A phenylalanine in the loop between an accessible β-strand and a short helix marked this site on an NAD(P)-dependent oxidoreductase from Alphaproteobacteria. Nothing was measured in the lab: every structure and outcome came from a prediction model.

Target sequence: MLNIDGGRINDPIAIDPGELAEACAKRGQLVVQFGRPDAYTPAKLSLLNEACRLAPDSLQVRFYGHYQGAFDATMLRHLPEVRDLGVDCLTKILQEEEVGKLPHLKRLIFGVFEFDQPDFLQTIELHKLGSGPIDVRGAI

Starting 71-residue minibinder: ELPLYGSDKYYARLEIEYDDGILDVSLILVKRGKVVEAHLREEVDEENPAEVVKRFIKDTIDELKEKVNAS

Backbone model:
Amino acid sequence: MLNIDGGRINDPIAIDPGELAEACAKRGQLVVQFGRPDAYTPAKLSLLNEACRLAPDSLQVRFYGHYQGAFDATMLRHLPEVRDLGVDCLTKILQEEEVGKLPHLKRLIFGVFEFDQPDFLQTIELHKLGSGPIDVRGAI
Amino acid sequence: ELPLYGSDKYYARLEIEYDDGILDVSLILVKRGKVVEAHLREEVDEENPAEVVKRFIKDTIDELKEKVNAS
């Protein structure tokens, strides 16, 4: 049973990809979001990845907060099908270059708090996005 | 919403969408409650859109830093 609040599913305990994709189609768009590192595992993200594949235009995955830790962007390796990604309102991110390695990404919101210099945005290495799926129209 | 609680640190936000050949980019800096932004919207057909984003950030980030730090 999905717990949807204002078009958002917060820290879901379990993910059924078919159920989630059907809910996305019915509502037009949903956001599955995680606010802390203990809310997800590689296995849960792999199930979410299948939902991204089934609902390519109607599902955003979002990682935010992580106020008592960091978002480890290597977890994005379990989400190669994600097309709409939020990595925002974060206090700390590790391995942020992983964002640029996503092969199907077409929408990105990236935001990090409490850093000394904003120049880190140039370190995301978006070159990877440009060398692959972007050549096939709209996969950013 | 914006967690700017008197800190001398930045919040930086980058929003990118590339759909149907249209690139839409917003770069937002926030510091001590002051918000500044730059926006690019253009058709990108021949060039790699990721390279356009990288150039946009390079061309605008210093101006935004000056604006957000001006008080």
């Amino acid at each position: 049973m999905l717990n949807i609040d204002g078009g958002r599913i917060n820290d879901p305990i379990a993910i059924d990809p078919g159920e989630l994709a059907e809910a996305c189609a019915k509502r037009g768009q949903l956001v599955v979001q995680f606010g802390r590192p203990d809310a997800y595992t590689p296995a849960k993200l792999s199930l979410l990845n299948e939902a991204c594949r089934l609902a390519p235009d109607s599902l955003q995955v979002r990682f935010y907060g992580h106020y008592q830790g960091a978002f480890d962007a290597t977890m994005l390796r379990h989400l190669p099908e994600v097309r709409d990604l939020g990595v925002d309102c974060l206090t700390k991110i590790l391995q942020e270059e992983e964002v640029g390695k996503l092969p199907h990404l077409k929408r990105l919101i990236f935001g990090v708090f409490e850093f000394d210099q904003p120049d880190f945005l140039q370190t995301i290495e978006l070159h990877k996005l440009g060398s692959g799926p972007i050549d096939v129209r709209g996969a950013i | 919403e914006l967690p700017l609680y008197g800190s001398d640190k930045y919040y930086a936000r980058l929003e990118i969408e590339y759909d149907d050949g249209i690139l839409d980019v917003s770069l937002i800096l926030v510091k001590r409650g002051k918000v500044v932004e730059a926006h690019l919207r253009e058709e990108v057909d021949e060039e790699n859109p990721a390279e356009v984003v990288k150039r946009f950030i390079k061309d605008t980030i210093d101006e935004l830093k000056e604006k957000v730090n001006a008080s």

The binder's first strand paired with the target from Lys106 to Val112, just before that phenylalanine, Phe115. Its helix lay across the target's Pro118 to Gly130. Each mutant was built on the best design so far, the working design.

By the model's reckoning, the K65F mutant was a weaker binder than the starting design. Lys65, on the binder's helix, had formed a salt bridge with the target's Asp119, hydrogen-bonded to Gln117 and rested on Pro118. Phenylalanine made no lasting contact and the pose shifted, suggesting that the charged tip helped position the helix.

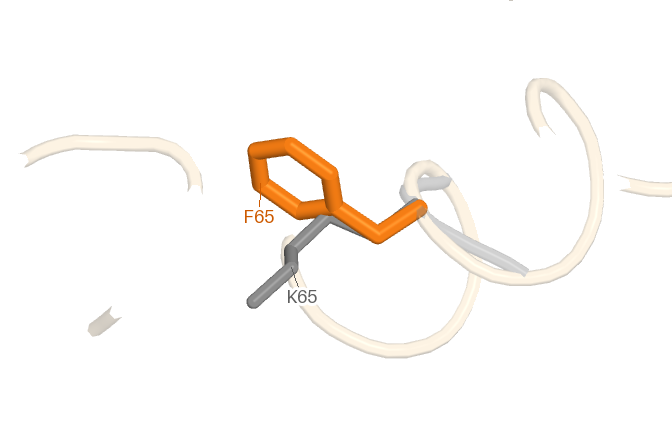
K65F, with the old binder laid onto the new pose and no target residue near enough to draw; close-ups show old side chains gray, new ones orange and target residues blue. Here and below, any dashes link polar atoms that lie close in one sampled model; the text goes by what most predictions agree on, which may be fewer bonds.

Introduced together, A12E, L14E and I57H produced a predicted loss in binding. Both first-strand positions kept their backbone hydrogen bonds, but Glu12 lost alanine's packing on the target's Phe115 and Leu121, while Glu14 reached Leu121. On the helix, His57 traded the target's Leu121 and Gln122 for Asp119. Polar groups probably suited this hydrophobic patch poorly, though no mutation could be blamed individually.

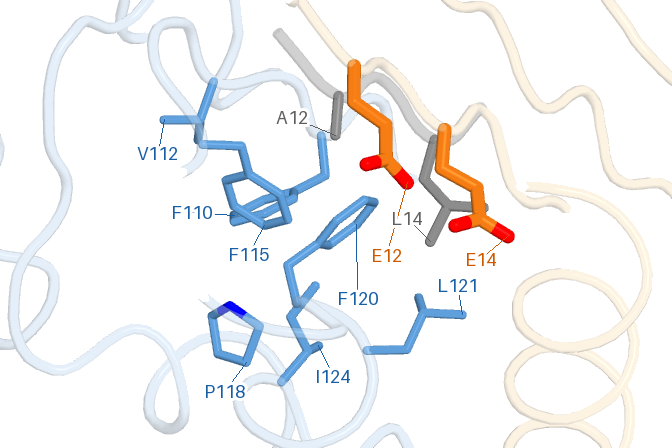
A12E and L14E beside the target's Phe110, Val112, Phe115 and Leu121.

L4A was predicted to make the binder hold the target better. Neither leucine nor alanine at this N-terminal loop position had a stable contact with the target, so the contacts did not explain the gain. The mutation entered the working design.

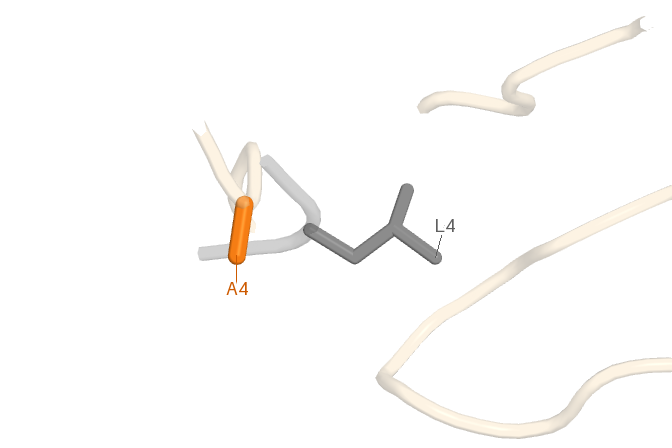
L4A, with no target residue close enough to draw.

The mutant carrying L2V, E17M and A50F was computed to be weaker than the working design. Val2 lost a marginal loop contact with the target's Cys89, and strand residue Met17 lay against Arg107 as glutamate had, without the complementary charge. On the helix, Phe50 spread from the target's Leu126 across His127, Lys128 and Leu129, while the binder's Val53 lost Leu126. The ring may have displaced its neighbour.

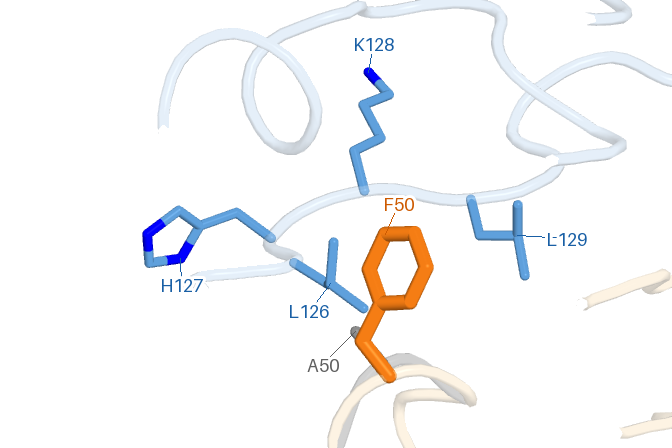
A50F with the target's Leu126, His127, Lys128 and Leu129.

Combining Y10F, Y18Q and A50E brought a large loss in modelled binding. The pose shifted, and loop residue Phe10 moved its backbone hydrogen bond from the target's Glu114 to Phe115, keeping Pro118 but leaving Asp116 and Gln117. Gln18 lost the strand's backbone bond to the target's Lys106, while Glu50 still touched Leu126. Disturbing both ends of the paired strand may have loosened it.

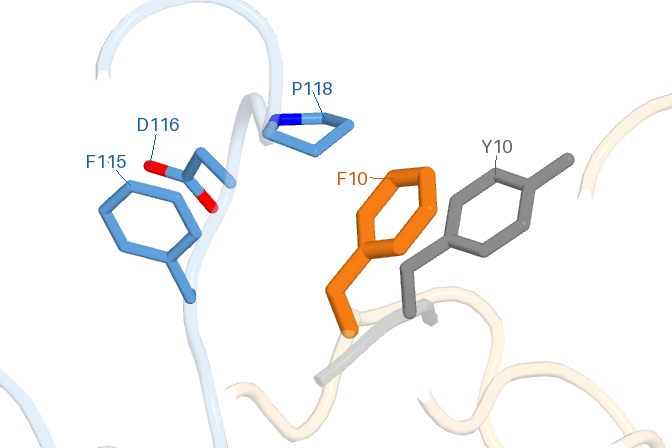
Y10F with the target's Phe115, Asp116 and Pro118, the old binder laid onto the new pose.

With T60V, the binder was expected to bind much as before. Neither side chain at this helix position engaged the target steadily. The binder's Ile61 gained the target's Gln122 while some packing elsewhere lapsed, and threonine stayed.

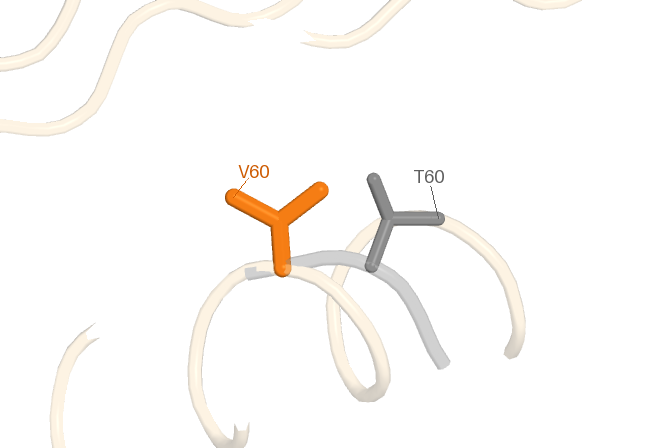
T60V, with no target residue within drawing range.

The model rated the V30A mutant a weaker binder than the working design. This second-strand position had no consistent target contact before or after. Valine favors β-strands more than alanine does, so the cost may have been to the binder's own fold.

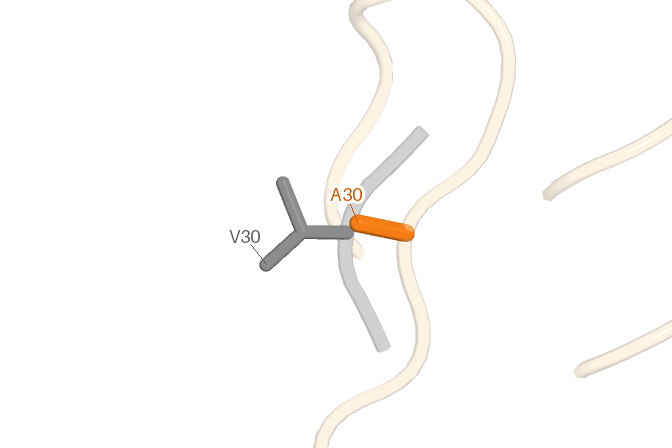
V30A, with no target residue nearby to show.

Introduced into the working design, Y10Q and I16V produced a large predicted gain in binding. Tyr10 had lain along the target's Asp116 to Pro118; glutamine instead packed on Phe115 and hydrogen-bonded to its backbone. Val16 kept the backbone bond to the target's Leu108 but moved its packing from Leu108 and Leu129 to Leu126. The binder's Ala12 exchanged Leu121 for Phe120, and its Lys31 reached the backbone of Asp116. Smaller side chains may have let the strand settle better, though their contributions were not separated. Both were carried forward.

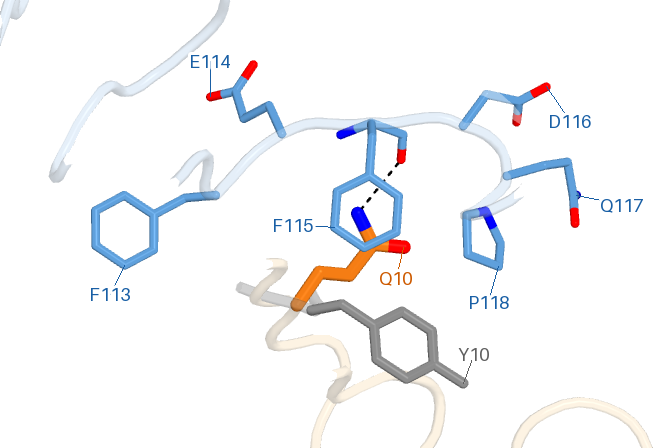
Y10Q against the target's loop from Phe113 to Pro118.

E15S, V16T and E17H, all on the first strand, made the binder bind worse in the prediction. Ser15 only grazed the target's Ile109, where glutamate had packed, and His17 remained against Arg107. Thr16 kept its backbone bond but lost the target's Leu126, perhaps because a hydroxyl suited those leucine surroundings less than a methyl. The binder's Arg13 also lost its salt bridge to Asp88.

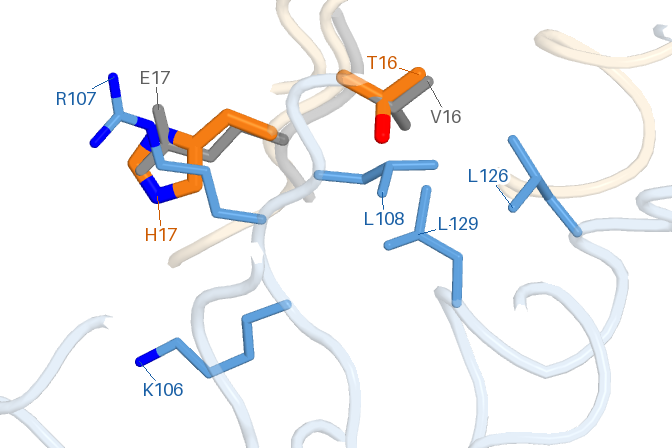
V16T and E17H near the target's Arg107, Leu108, Leu126 and Leu129.

By the model's reckoning, the L14W mutant was a far weaker binder. Tryptophan kept the backbone bond to the target's Phe110 and added packing on Phe110 and Leu121. However, the binder's Leu27, Leu29 and Pro49 lost Leu121, Pro118 and Leu129, respectively. The bulky ring probably held the surrounding surfaces apart.

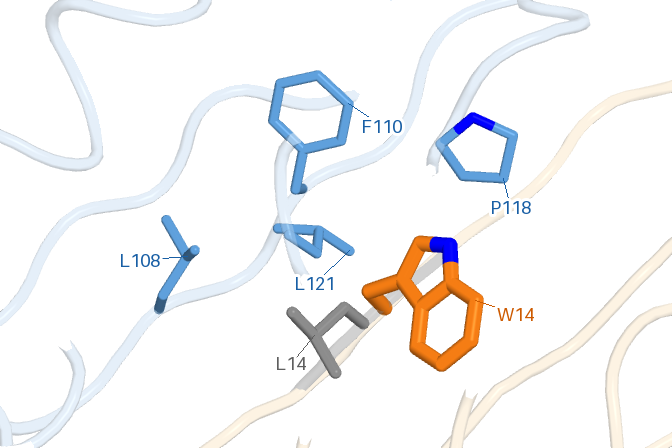
L14W among the target's Leu108, Phe110, Pro118 and Leu121.

Adding A12V and Y18W caused a large drop in computed binding. Both retained their backbone bonds, but Val12 swapped the target's Phe120 for Leu121, and Trp18 lost Gly130. The binder's Gln10 also let go of Phe115, and its Val16 of Leu126. Together with the earlier glutamate, this hinted at little spare room at position 12, although neither substitution was tested alone.

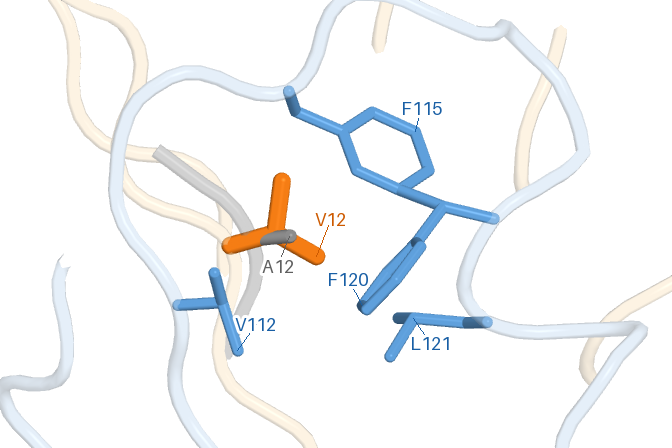
A12V with the target's Val112, Phe115, Phe120 and Leu121.

E17N with K65R was predicted to make binding much worse. The shorter Asn17 barely reached the target's Arg107. Arg65 preserved the positive charge, yet lay on Pro118 and gave up the Asp119 salt bridge. Both replacements for Lys65 had thus lost that bridge, suggesting that lysine's geometry mattered as well as its charge, though E17N may have contributed here.

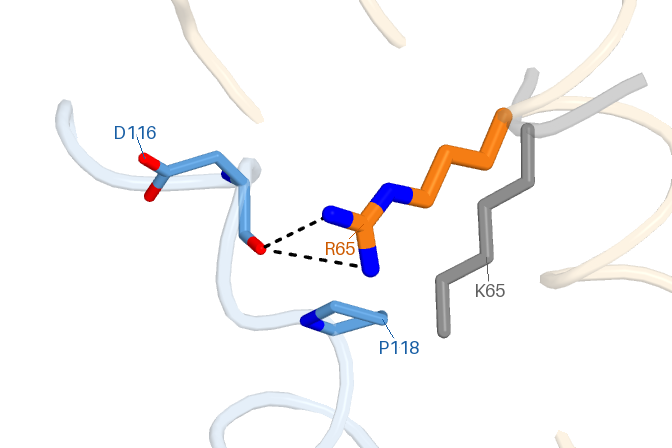
K65R with the target's Asp116 and Pro118, the old binder laid onto the new pose.

The L14Y mutant was modelled as a far weaker binder than the working design. Tyrosine kept the backbone bond and packed on the target's Leu108, Phe110 and Leu121, but the binder's Leu27 lost Leu121, Ala12 lost Phe120 and Lys31 lost Asp116. As with tryptophan, a ring here seemed to gain contacts at its neighbours' expense.

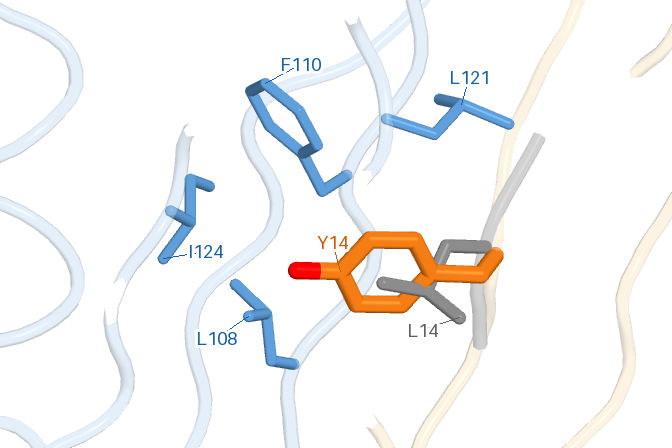
L14Y among the target's Leu108, Phe110, Leu121 and Ile124.

Introduced alone, E15D produced no net change in predicted binding. The shorter aspartate merely brushed the target's Leu108 and Ile109, so glutamate's packing on Ile109 appeared dispensable. The working design kept Glu15.

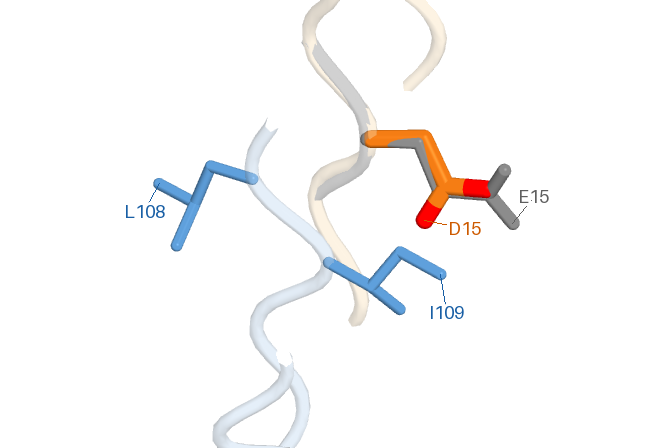
E15D beside the target's Leu108 and Ile109.

Q10W and L23Y left the binder expected to bind far worse. Trp10 packed on the target's Phe115 and Pro118, bonding to Phe115 through its own backbone in place of glutamine's side chain. Tyr23, on the second strand, grazed Leu126 instead of Leu129. The pose shifted, and the binder's Tyr18 lost Leu129 and Gly130. Glutamine may have fitted the target's loop better than any of the aromatics, though it was never isolated.

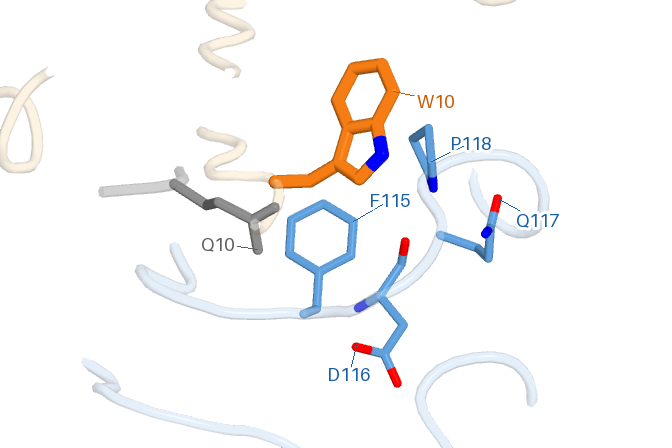
Q10W with the target's Phe115 to Pro118, the old binder laid onto the new pose.

The model judged the mutant with K31Y, P49A and A50P a stronger binder than the working design. On the second strand, Tyr31 exchanged lysine's hydrogen bond to the target's Asp116 backbone for packing on Phe115, Gln117 and Pro118, while the binder's Leu29 left Pro118. Ala49 kept the target's Leu129, Pro50 moved from His127 to Leu126 and Lys128, and Val53 regained Leu126. The ring's broad face or the relocated proline, a residue tolerated early in helices, could have been responsible. All three were kept.

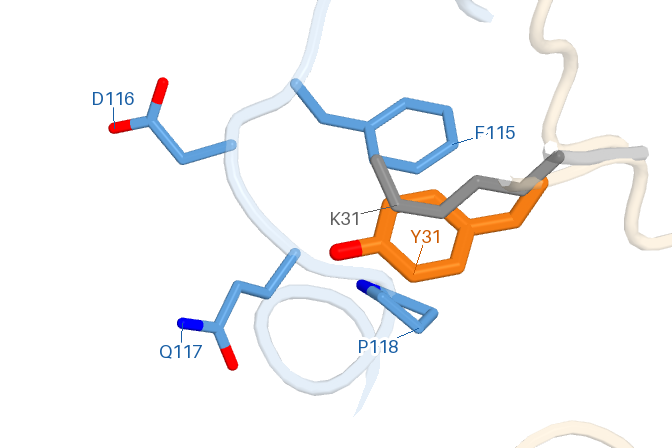
K31Y with the target's Phe115, Asp116, Gln117 and Pro118.

That mutant was the best overall. It carried L4A, Y10Q, I16V, K31Y, P49A and A50P, had a confidently modelled interface, and was predicted to bind far better than the starting design.

Final sequence: ELPAYGSDKQYARLEVEYDDGILDVSLILVYRGKVVEAHLREEVDEENAPEVVKRFIKDTIDELKEKVNAS

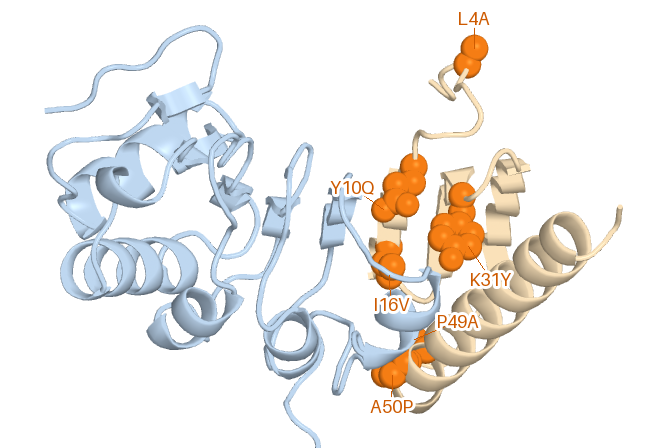
The whole final complex, with the target pale blue, the binder pale orange and side chains that differ from the start as orange spheres.

The predictions favored a strand whose positions 12, 14, 16 and 18 paired with the target's Val112, Phe110, Leu108 and Lys106. Its inward side chains did best when modest and nonpolar: alanine at 12, leucine at 14 and valine at 16. The binder's Arg13 and Glu17 met the opposite charges of Asp88 and Arg107, while position 15 accepted either acid.

Around the target's Phe115, the preferred design used glutamine at 10 for backbone hydrogen bonds and tyrosine at 31 for packing. Its helix offered compact residues at 49, 50 and 53 to Leu126 and Leu129, isoleucines at 57 and 61 to Leu121 and Pro118, and lysine at 65 to Asp119.

The clearest things to avoid were aromatics at 14, loss of the Lys65 salt bridge and trimming Val30. Evidence from combined mutations also argued against aromatics at 10, larger residues at 12, polar groups in the hydrophobic patch and replacing Glu17 or Tyr18.